# Fitting a nanobody to a putative enzyme from Alphaproteobacteria

How can a binder hold a surface where greasy side chains lie among charged groups and exposed backbone? Hydrocarbon favors burial, whereas polar groups need replacement partners when their water is displaced. That was the problem posed by this site, a patch of helices, strands and loop on a putative enzyme from Alphaproteobacteria.

The target sequence: MQHDAITRAAGEGGASRFEDDAHVLTVRVYYEDTDAGGVVYYANYLKYAERARSAMLRLGGWENGRLTRGEYPGQDGGVMFVMRAFAVDYRRSAVLDDLLTVRTRVTRIKGATLEMAQTVMRGDEILVEAQAKLACVSATSLRPARIPEALRADLAARMR

The starting nanobody: QVQLQESGGGLVQAGGSLRLSCAASGSITYINIMGWYRQAPGKQRELLASINVFGLTYYADSVKDRFTISRDNAKNTVYLQINSLKPEDTAVYYCNSVTLLPSGLLQEYWGQGTQVTVSS

Structure prediction before any mutation:
């Protein structure tokens, strides 16, 4: 049973949206993201990527906190996604005031694993390409746990 | 960084009880899970009990009826009450904490361990 938050997330002003087979998050670079020269610290691309993954789930009606607390119908205990691998190709730097988009595409789903391709762009220019491998685990024991079926189905439907 | 200080271990007769404590300090705001593990000589470290930021708990089947985990948020301390102790419970008991970093990565921290010895 899907929850009723899906429609509200879709209406949040376009910064988080689905386009074709990908989710897109718009991110503005602020002072807090940069070094003294106005260049984005490499570690902040990981934060942008995480924000985009969370925004994609939220736009689909899935909040990390609620998943962790086991609050969706059909959950058998709380779950969370943890990063198992994150491979990054840094091509060009982002700078203060840049308007970026982070594109996220689900590339593989198994019972307890989820893989995504993520690209940070400035206009049509690719700045960073990344591959994220995530595992679904129990929110208390960290043992492997199945992705909730409704969530898995939602993610699978978007792989096209 | 998170530092973990364990206390409460020791020698106890079979059937007895101990209360283990683990105080967390340092960068504690994003600790997501705290838990207790044990490792007997020659055996793998095993998870006994854990409690997450929302108060949800896990217990291994081997200790489910005898051990109780609890948390004092004001002191950033978790406790493991270990009752009806058996010689088989003899092990080093370790506190563990797990921080969820903003990037989505998990970071684990471990205490130095406290010995629990259960005599017949």
């Amino acid at each position: 049973m899907q929850h009723d938050a899906i429609t509200r997330a879709a209406g949040e002003g376009g910064a988080s949206r689905f386009e074709d087979d990908a989710h897109v998050l718009t991110v503005r670079v602020y002072y807090e993201d940069t070094d003294a020269g106005g260049v984005v610290y490499y570690a902040n691309y990981l934060k942008y990527a995480e924000r985009a993954r969370s925004a994609m789930l939220r736009l689909g009606g899935w909040e990390n906190g609620r998943l962790t607390r086991g609050e969706y119908p059909g959950q058998d205990g709380g779950v969370m996604f943890v990063m198992r691998a994150f491979a990054v190709d840094y091509r060009r730097s982002a700078v203060l005031d840049d308007l970026l988009t982070v594109r996220t595409r689900v590339t593989r789903i198994k019972g307890a694993t989820l893989e995504m391709a993520q690209t940070v762009m400035r206009g049509d220019e690719i700045l960073v390409e990344a591959q994220a491998k995530l595992a679904c685990v129990s929110a208390t024991s960290l043992r492997p746990a199945r992705i909730p079926e409704a969530l898995r189905a939602d993610l699978a439907a978007r792989m096209r | 960084q998170v530092q973990l200080q364990e206390s409460g271990g020791g020698l106890v007769q079979a059937g007895g009880s101990l209360r283990l404590s683990c105080a967390a300090s340092g960068s504690i705001t994003y600790i997501n899970i705290m838990g207790w593990y044990r490792q007997a000589p020659g055996k793998q470290r095993e998870l006994l009990a854990s409690i997450n930021v929302f108060g949800l708990t896990y217990y291994a089947d081997s200790v489910k009826d005898r051990f109780t985990i609890s948390r004092d948020n004001a002191k950033n301390t978790v406790y493991l009450q270990i009752n009806s102790l058996k010689p088989e419970d003899t092990a080093v008991y370790y506190c563990n904490s797990v921080t969820l970093l903003p990037s989505g990565l998990l970071q684990e921290y471990w205490g130095q361990g406290t010995q629990v010895t259960v005599s017949s």

Numbering runs sequentially along each chain, without an antibody scheme. Nothing here was measured: every structure and outcome was a prediction. Each round mutated the baseline, the best nanobody so far, and was compared with it.

## 1. S103W

S103W was predicted to be tolerated, with no real change, so the baseline stayed. In CDR3, Ser103 had touched the target's Leu46 and hydrogen-bonded through its backbone to Arg53. Tryptophan lost that bond but reached Lys47 and Met83 as well as Leu46, while the binder's Leu100 met target Val82. The gains and the loss may have cancelled.

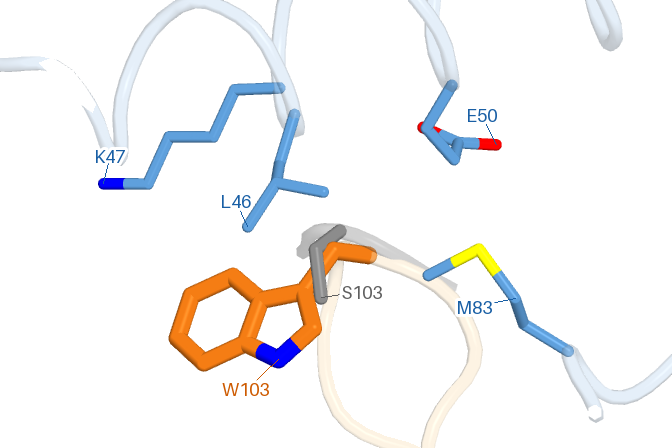
S103W near Leu46, Lys47, Glu50 and Met83, with the old side chain gray, the new one orange and target residues blue. Only one of the repeated predictions is pictured each time, with dashes for its possible hydrogen bonds; the discussion ignores those that don't recur across predictions.

## 2. L105F

L105F was predicted to be strongly advantageous and became the baseline. Leucine at this CDR3 position had rested against the target's Met83 alone. Phenylalanine extended along the strand to Arg84, Ala85 and Phe86, suggesting that its broad, flat ring buried surface that leucine could not cover.

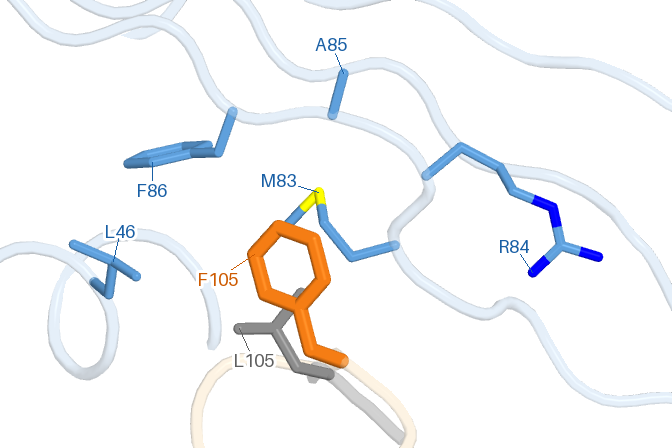
L105F beside target Leu46 and the strand from Met83 to Phe86.

## 3. F105H

F105H was predicted to be damaging, and phenylalanine stayed. Histidine kept only the contact with target Met83. Aromaticity alone was apparently insufficient, perhaps because this smaller, more polar ring covered less surface and was harder to strip of water.

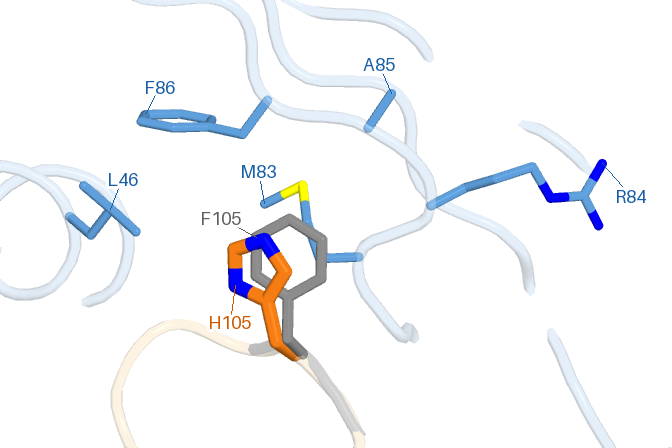
F105H with target Leu46, Met83, Arg84, Ala85 and Phe86.

## 4. S50N

The CDR2 mutation S50N was set aside, having been predicted to be damaging. Like serine, asparagine hydrogen-bonded to the backbone of target Thr140, but the binder's framework residue Leu47 lost contact with target Ser141. The larger amide may have preserved the bond at the expense of nearby packing.

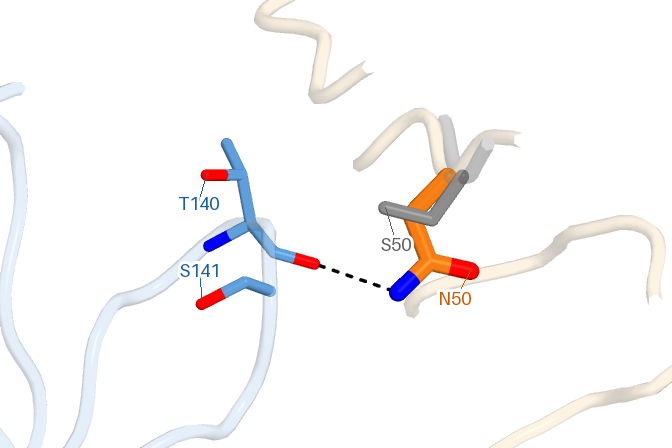
S50N next to target Thr140 and Ser141.

## 5. Y58N

For Y58N, the prediction was severely damaging. Tyr58 in CDR2 had lain against the target's Ser141, whereas asparagine only grazed Thr140 and Ser141. The binder's Leu47 also left Ser141, although its Phe105 gained target Leu46. A short amide seemed a poor substitute for the ring, and the baseline stood.

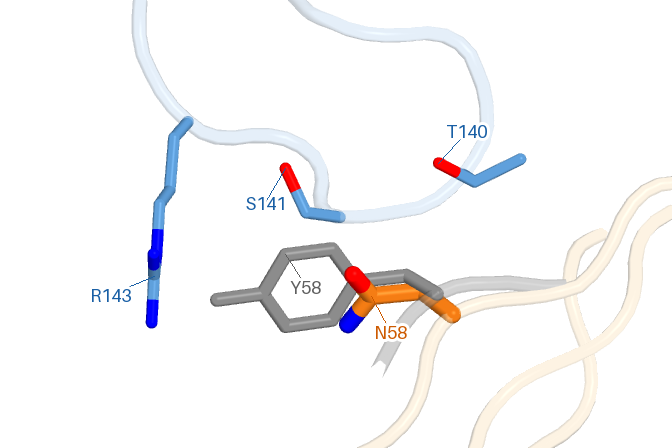
Y58N alongside target Thr140, Ser141 and Arg143.

## 6. I33Y

I33Y was also predicted to be severely damaging and was dropped. Ile33 in CDR1 had nestled against the target's Thr140 and Leu142. With tyrosine, no reliable binding arrangement emerged, so there were no new contacts to interpret. Difficulty accommodating a long, hydroxyl-tipped ring was one possible cause.

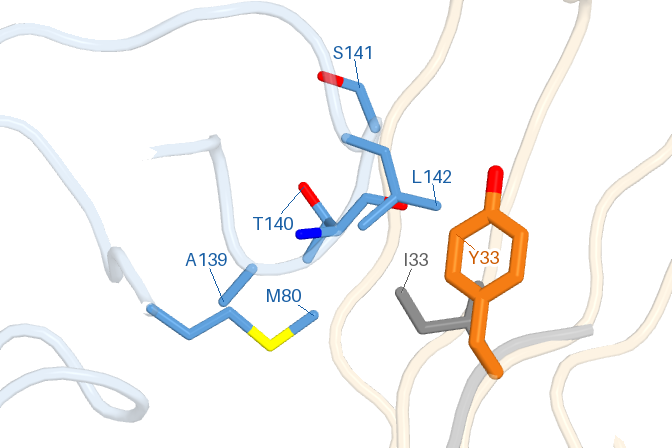
I33Y laid onto the earlier design's pose, near target Met80 and Ala139 to Leu142.

## 7. Y58P

Y58P went no further, as it was predicted to be highly damaging. Tyrosine had covered target Ser141, but the proline variant could not be placed with confidence. Proline removes both the aromatic surface and a backbone hydrogen-bond donor, and either loss could have mattered.

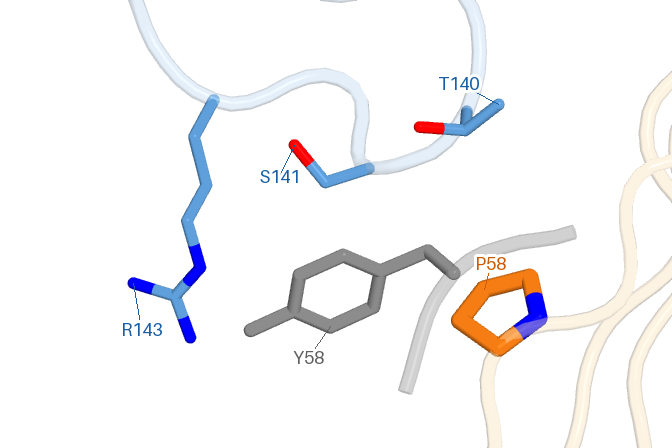
Y58P with target Thr140, Ser141 and Arg143.

## 8. S103T

S103T was predicted to be advantageous and entered the baseline. Threonine kept serine's packing on target Leu46 and its backbone hydrogen bond to Arg53, so the contacts did not explain the gain. Its extra methyl group might have improved the fit or steadied CDR3.

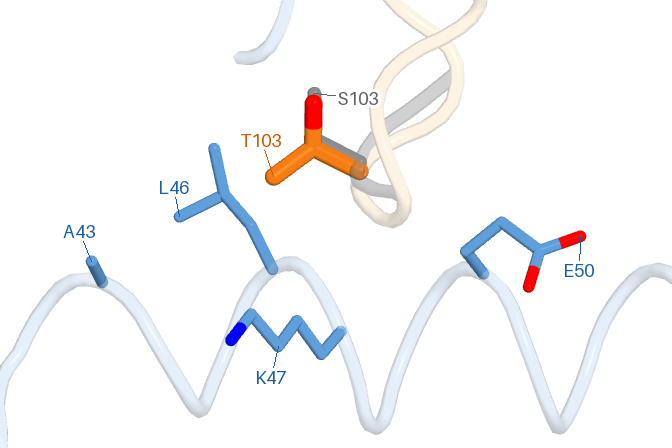
S103T beside target Ala43, Leu46, Lys47 and Glu50.

## 9. L106K

L106K, in CDR3, was predicted to be severely damaging and was discarded. Leucine had bridged the target's Val82 and Leu142, whereas lysine made no lasting contact. The binder's Ile33 picked up target Ala139, evidently too little compensation. A charged side chain probably preferred water to this hydrophobic patch.

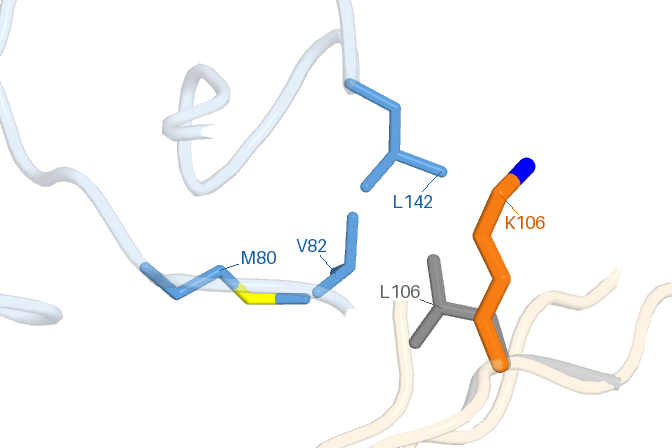
L106K near target Met80, Val82 and Leu142.

## 10. Y58R

The baseline also survived Y58R, which was predicted to be strongly damaging. In this baseline's model, tyrosine touched the target's Ser141 and Arg143 and hydrogen-bonded to the latter. Arginine lay against Thr140 and Ser141 without engaging Arg143, and the binder's Leu47 lost Ser141. Repulsion between the arginines may have compounded the loss of the ring.

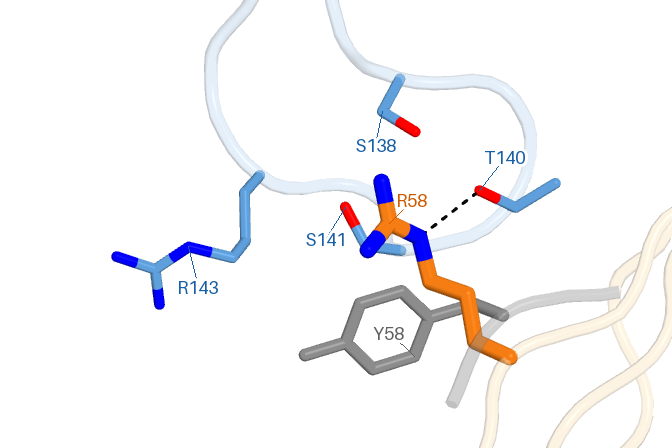
Y58R among target Ser138, Thr140, Ser141 and Arg143.

## 11. N52E

N52E was predicted to be highly damaging and was not kept. Asn52 in CDR2 had hydrogen-bonded to the backbone of target Ala139, and the glutamate variant had no dependable pose. Glutamate is longer, charged and normally unable to donate a side-chain hydrogen bond, so it plausibly could not fill that role.

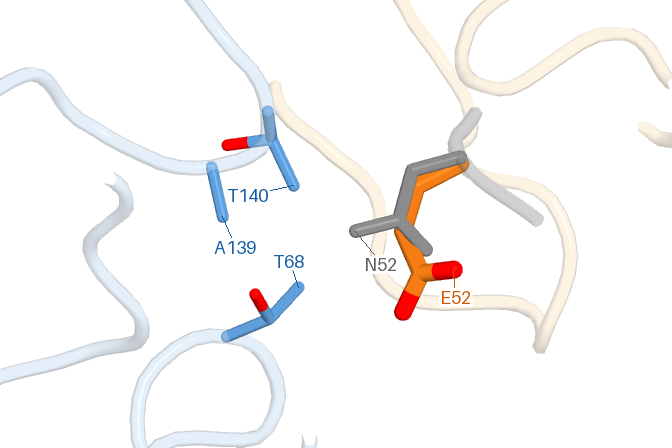
N52E laid onto the earlier design's pose, with target Thr68, Ala139 and Thr140.

## 12. T103Y

With T103Y the prediction was severely damaging, and threonine remained. Tyrosine preserved the contacts with target Leu46 and Arg53 and added Lys47, while the binder's Ile33 gained Ala139. However, the binder's Pro102, Phe105 and Leu106 lost target Lys47, Ala85 and Leu142, respectively. The ring may have shifted CDR3, though bulk alone was an incomplete explanation, since tryptophan had been tolerated before Phe105 was introduced.

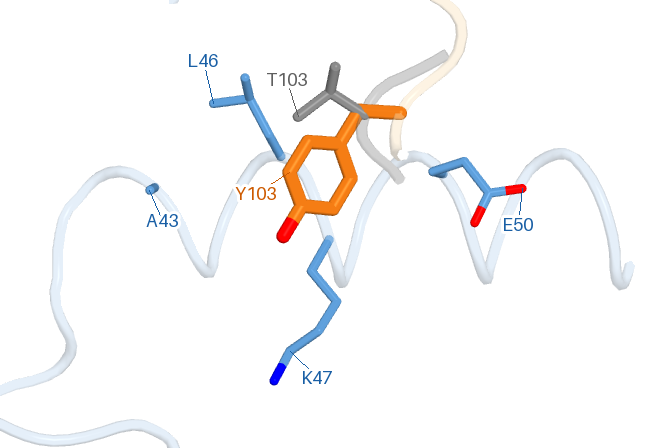
T103Y against target Ala43, Leu46, Lys47 and Glu50.

## 13. I33V+F54Y+T99N

Together, I33V+F54Y+T99N were predicted to be advantageous, and all three joined the baseline. Val33 kept target Leu142 but gave up Thr140. In CDR2, Tyr54 retained phenylalanine's packing on target Thr68 and Arg69 and added a hydrogen bond to Arg69. Neither threonine nor asparagine at CDR3 position 99 steadily touched the target, and the binder's Leu106 lost Leu142. The new hydrogen bond was an appealing explanation, but no mutation could be credited individually.

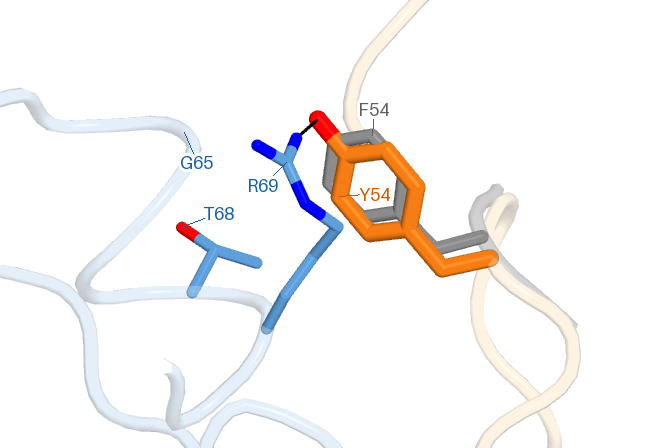
F54Y with target Gly65, Thr68 and Arg69.

## 14. V33P+L56V+T103S

V33P+L56V+T103S was predicted to be strongly damaging, leaving the baseline unchanged. Pro33 still touched target Leu142, and Ser103 kept threonine's contacts. In CDR2, Leu56 had leaned on target Arg69, but the shorter valine merely brushed Thr140. The binder's Asn52 and Tyr54 lost their hydrogen bonds to Ala139 and Arg69, although its Ile31 and Leu106 gained target Met80 and Leu142. CDR2 appeared to have loosened, but the blame could not be apportioned.

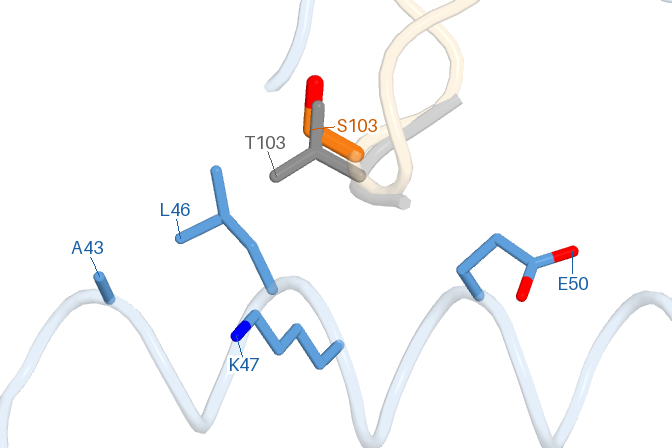
T103S near target Ala43, Leu46, Lys47 and Glu50.

## 15. Y58T

Y58T was predicted to be damaging, so tyrosine was retained. The ring had covered the target's Thr140 and Ser141, and threonine exchanged that packing for a hydrogen bond to Thr140. The bond may have softened the loss, but apparently could not replace a broad surface.

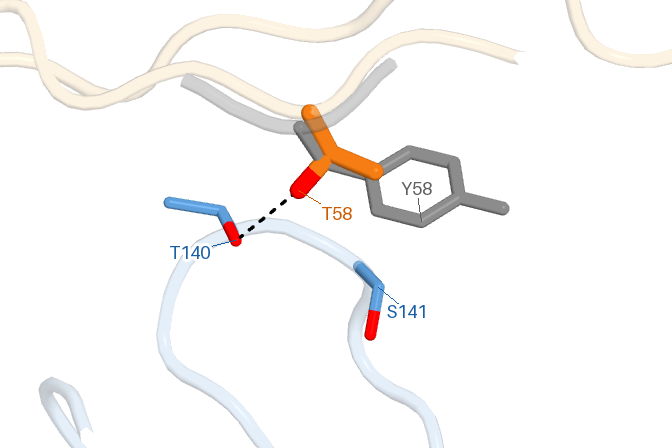
Y58T beside target Thr140 and Ser141.

## 16. V98K+T103M+L106F

The CDR3 combination V98K+T103M+L106F was predicted to be severely damaging and was abandoned. Previously, Val98 had touched target Leu142, Thr103 had engaged Leu46 and Arg53, and Leu106 had met Val82. The variant gave no trustworthy complex. Placing lysine's charge beside Leu142 was a plausible problem, but either other mutation could have contributed.

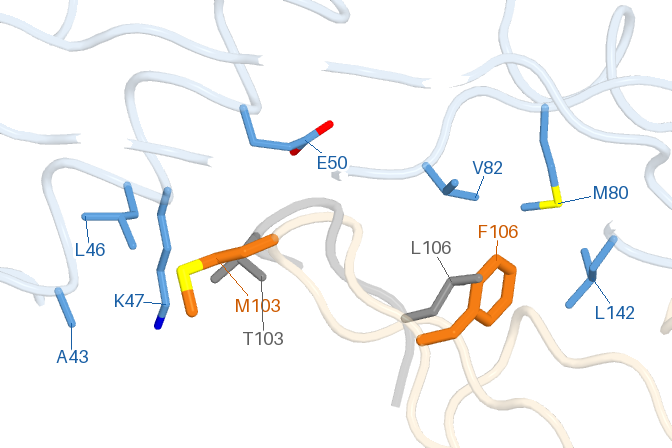
T103M+L106F with target Ala43, Leu46, Lys47, Glu50, Met80, Val82 and Leu142.

## 17. V33I+Y54F+F105E

V33I+Y54F+F105E was predicted to be damaging and did not replace the baseline. Ile33 added target Met80 and Ala139 to valine's contact with Leu142. Phe54 kept its packing on Thr68 and Arg69 but lacked the hydrogen bond. Glu105 held only target Met83, surrendering Leu46, Ala85 and Phe86. That retreat echoed histidine's, although the two reversions prevented assigning the result to glutamate alone.

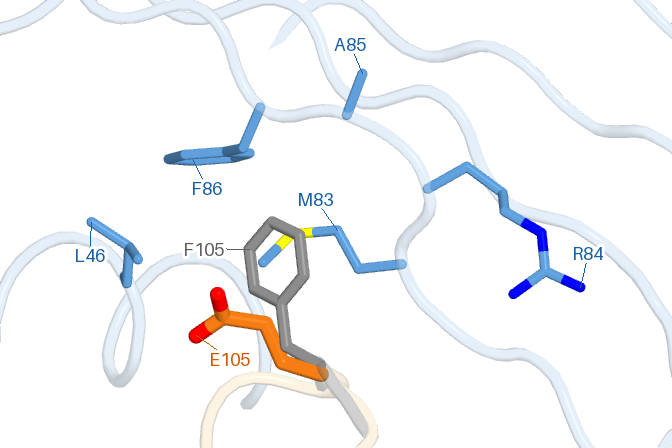
F105E facing target Leu46 and Met83 to Phe86.

## 18. V33F

V33F was predicted to be damaging, and valine stayed. Phenylalanine reached target Met80 and Ala139 in addition to Leu142, while the binder's Leu100 gained Met80 and its Leu106 regained Leu142. These extra contacts did not explain the decline. Together with the earlier tyrosine result, it suggested that aromatic rings fitted awkwardly here.

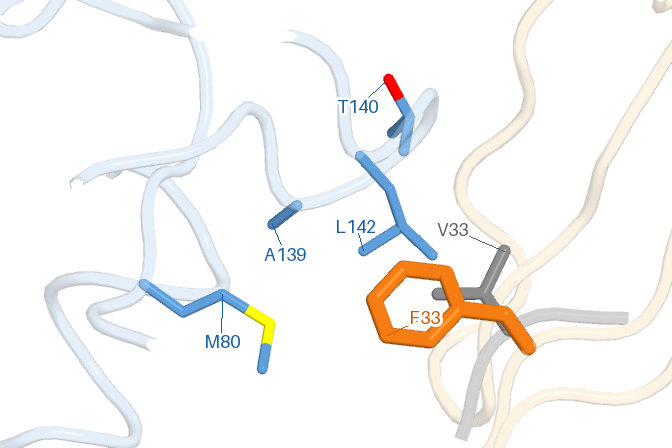
V33F among target Met80, Ala139, Thr140 and Leu142.

## What the predictions favored

The best design came from round 13 and carried I33V+F54Y+T99N+S103T+L105F. It was predicted to be a large improvement on the start, with a confidently modelled interface.

Its sequence: QVQLQESGGGLVQAGGSLRLSCAASGSITYINVMGWYRQAPGKQRELLASINVYGLTYYADSVKDRFTISRDNAKNTVYLQINSLKPEDTAVYYCNSVNLLPTGFLQEYWGQGTQVTVSS

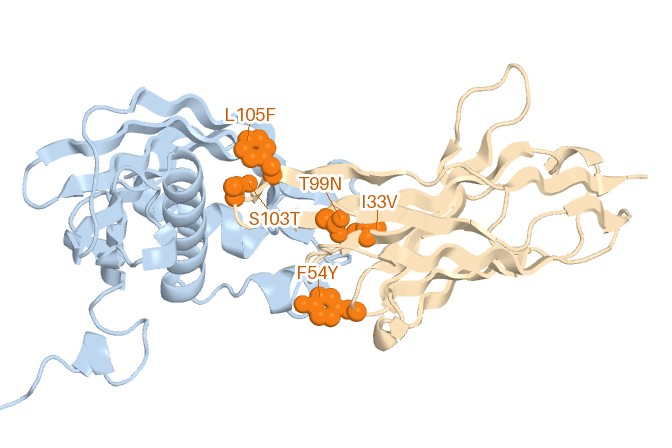
The final complex, with the target pale blue, the binder pale orange and side chains that differ from the start as orange spheres.

In CDR3, the predictions favored phenylalanine at 105, spread over the target's Leu46, Met83, Ala85 and Phe86. Beside it, the binder's Gly104 bonded backbone to backbone with Met83, and its Pro102 touched Lys47. Threonine was preferred at 103, against target Leu46 and Arg53. Aliphatic side chains at binder positions 33, 98 and 106 covered the target's Leu142 and Val82.

In CDR2, the models favored compact polar side chains, Ser50 and Asn52, for the backbone of target Thr140 and Ala139, and tyrosine at 58 over Thr140 and Ser141. The binder's Tyr54 and Leu56 met target Arg69, though neither was tested alone.

The predictions argued against rings at binder position 33, a larger residue at 50, charge at 52 or 106, tyrosine at 103, polar replacements at 105, and every substitute tried for Tyr58. Overall, they favored well-fitted packing with preserved backbone hydrogen bonds, and touching more of the target was no guarantee of improvement.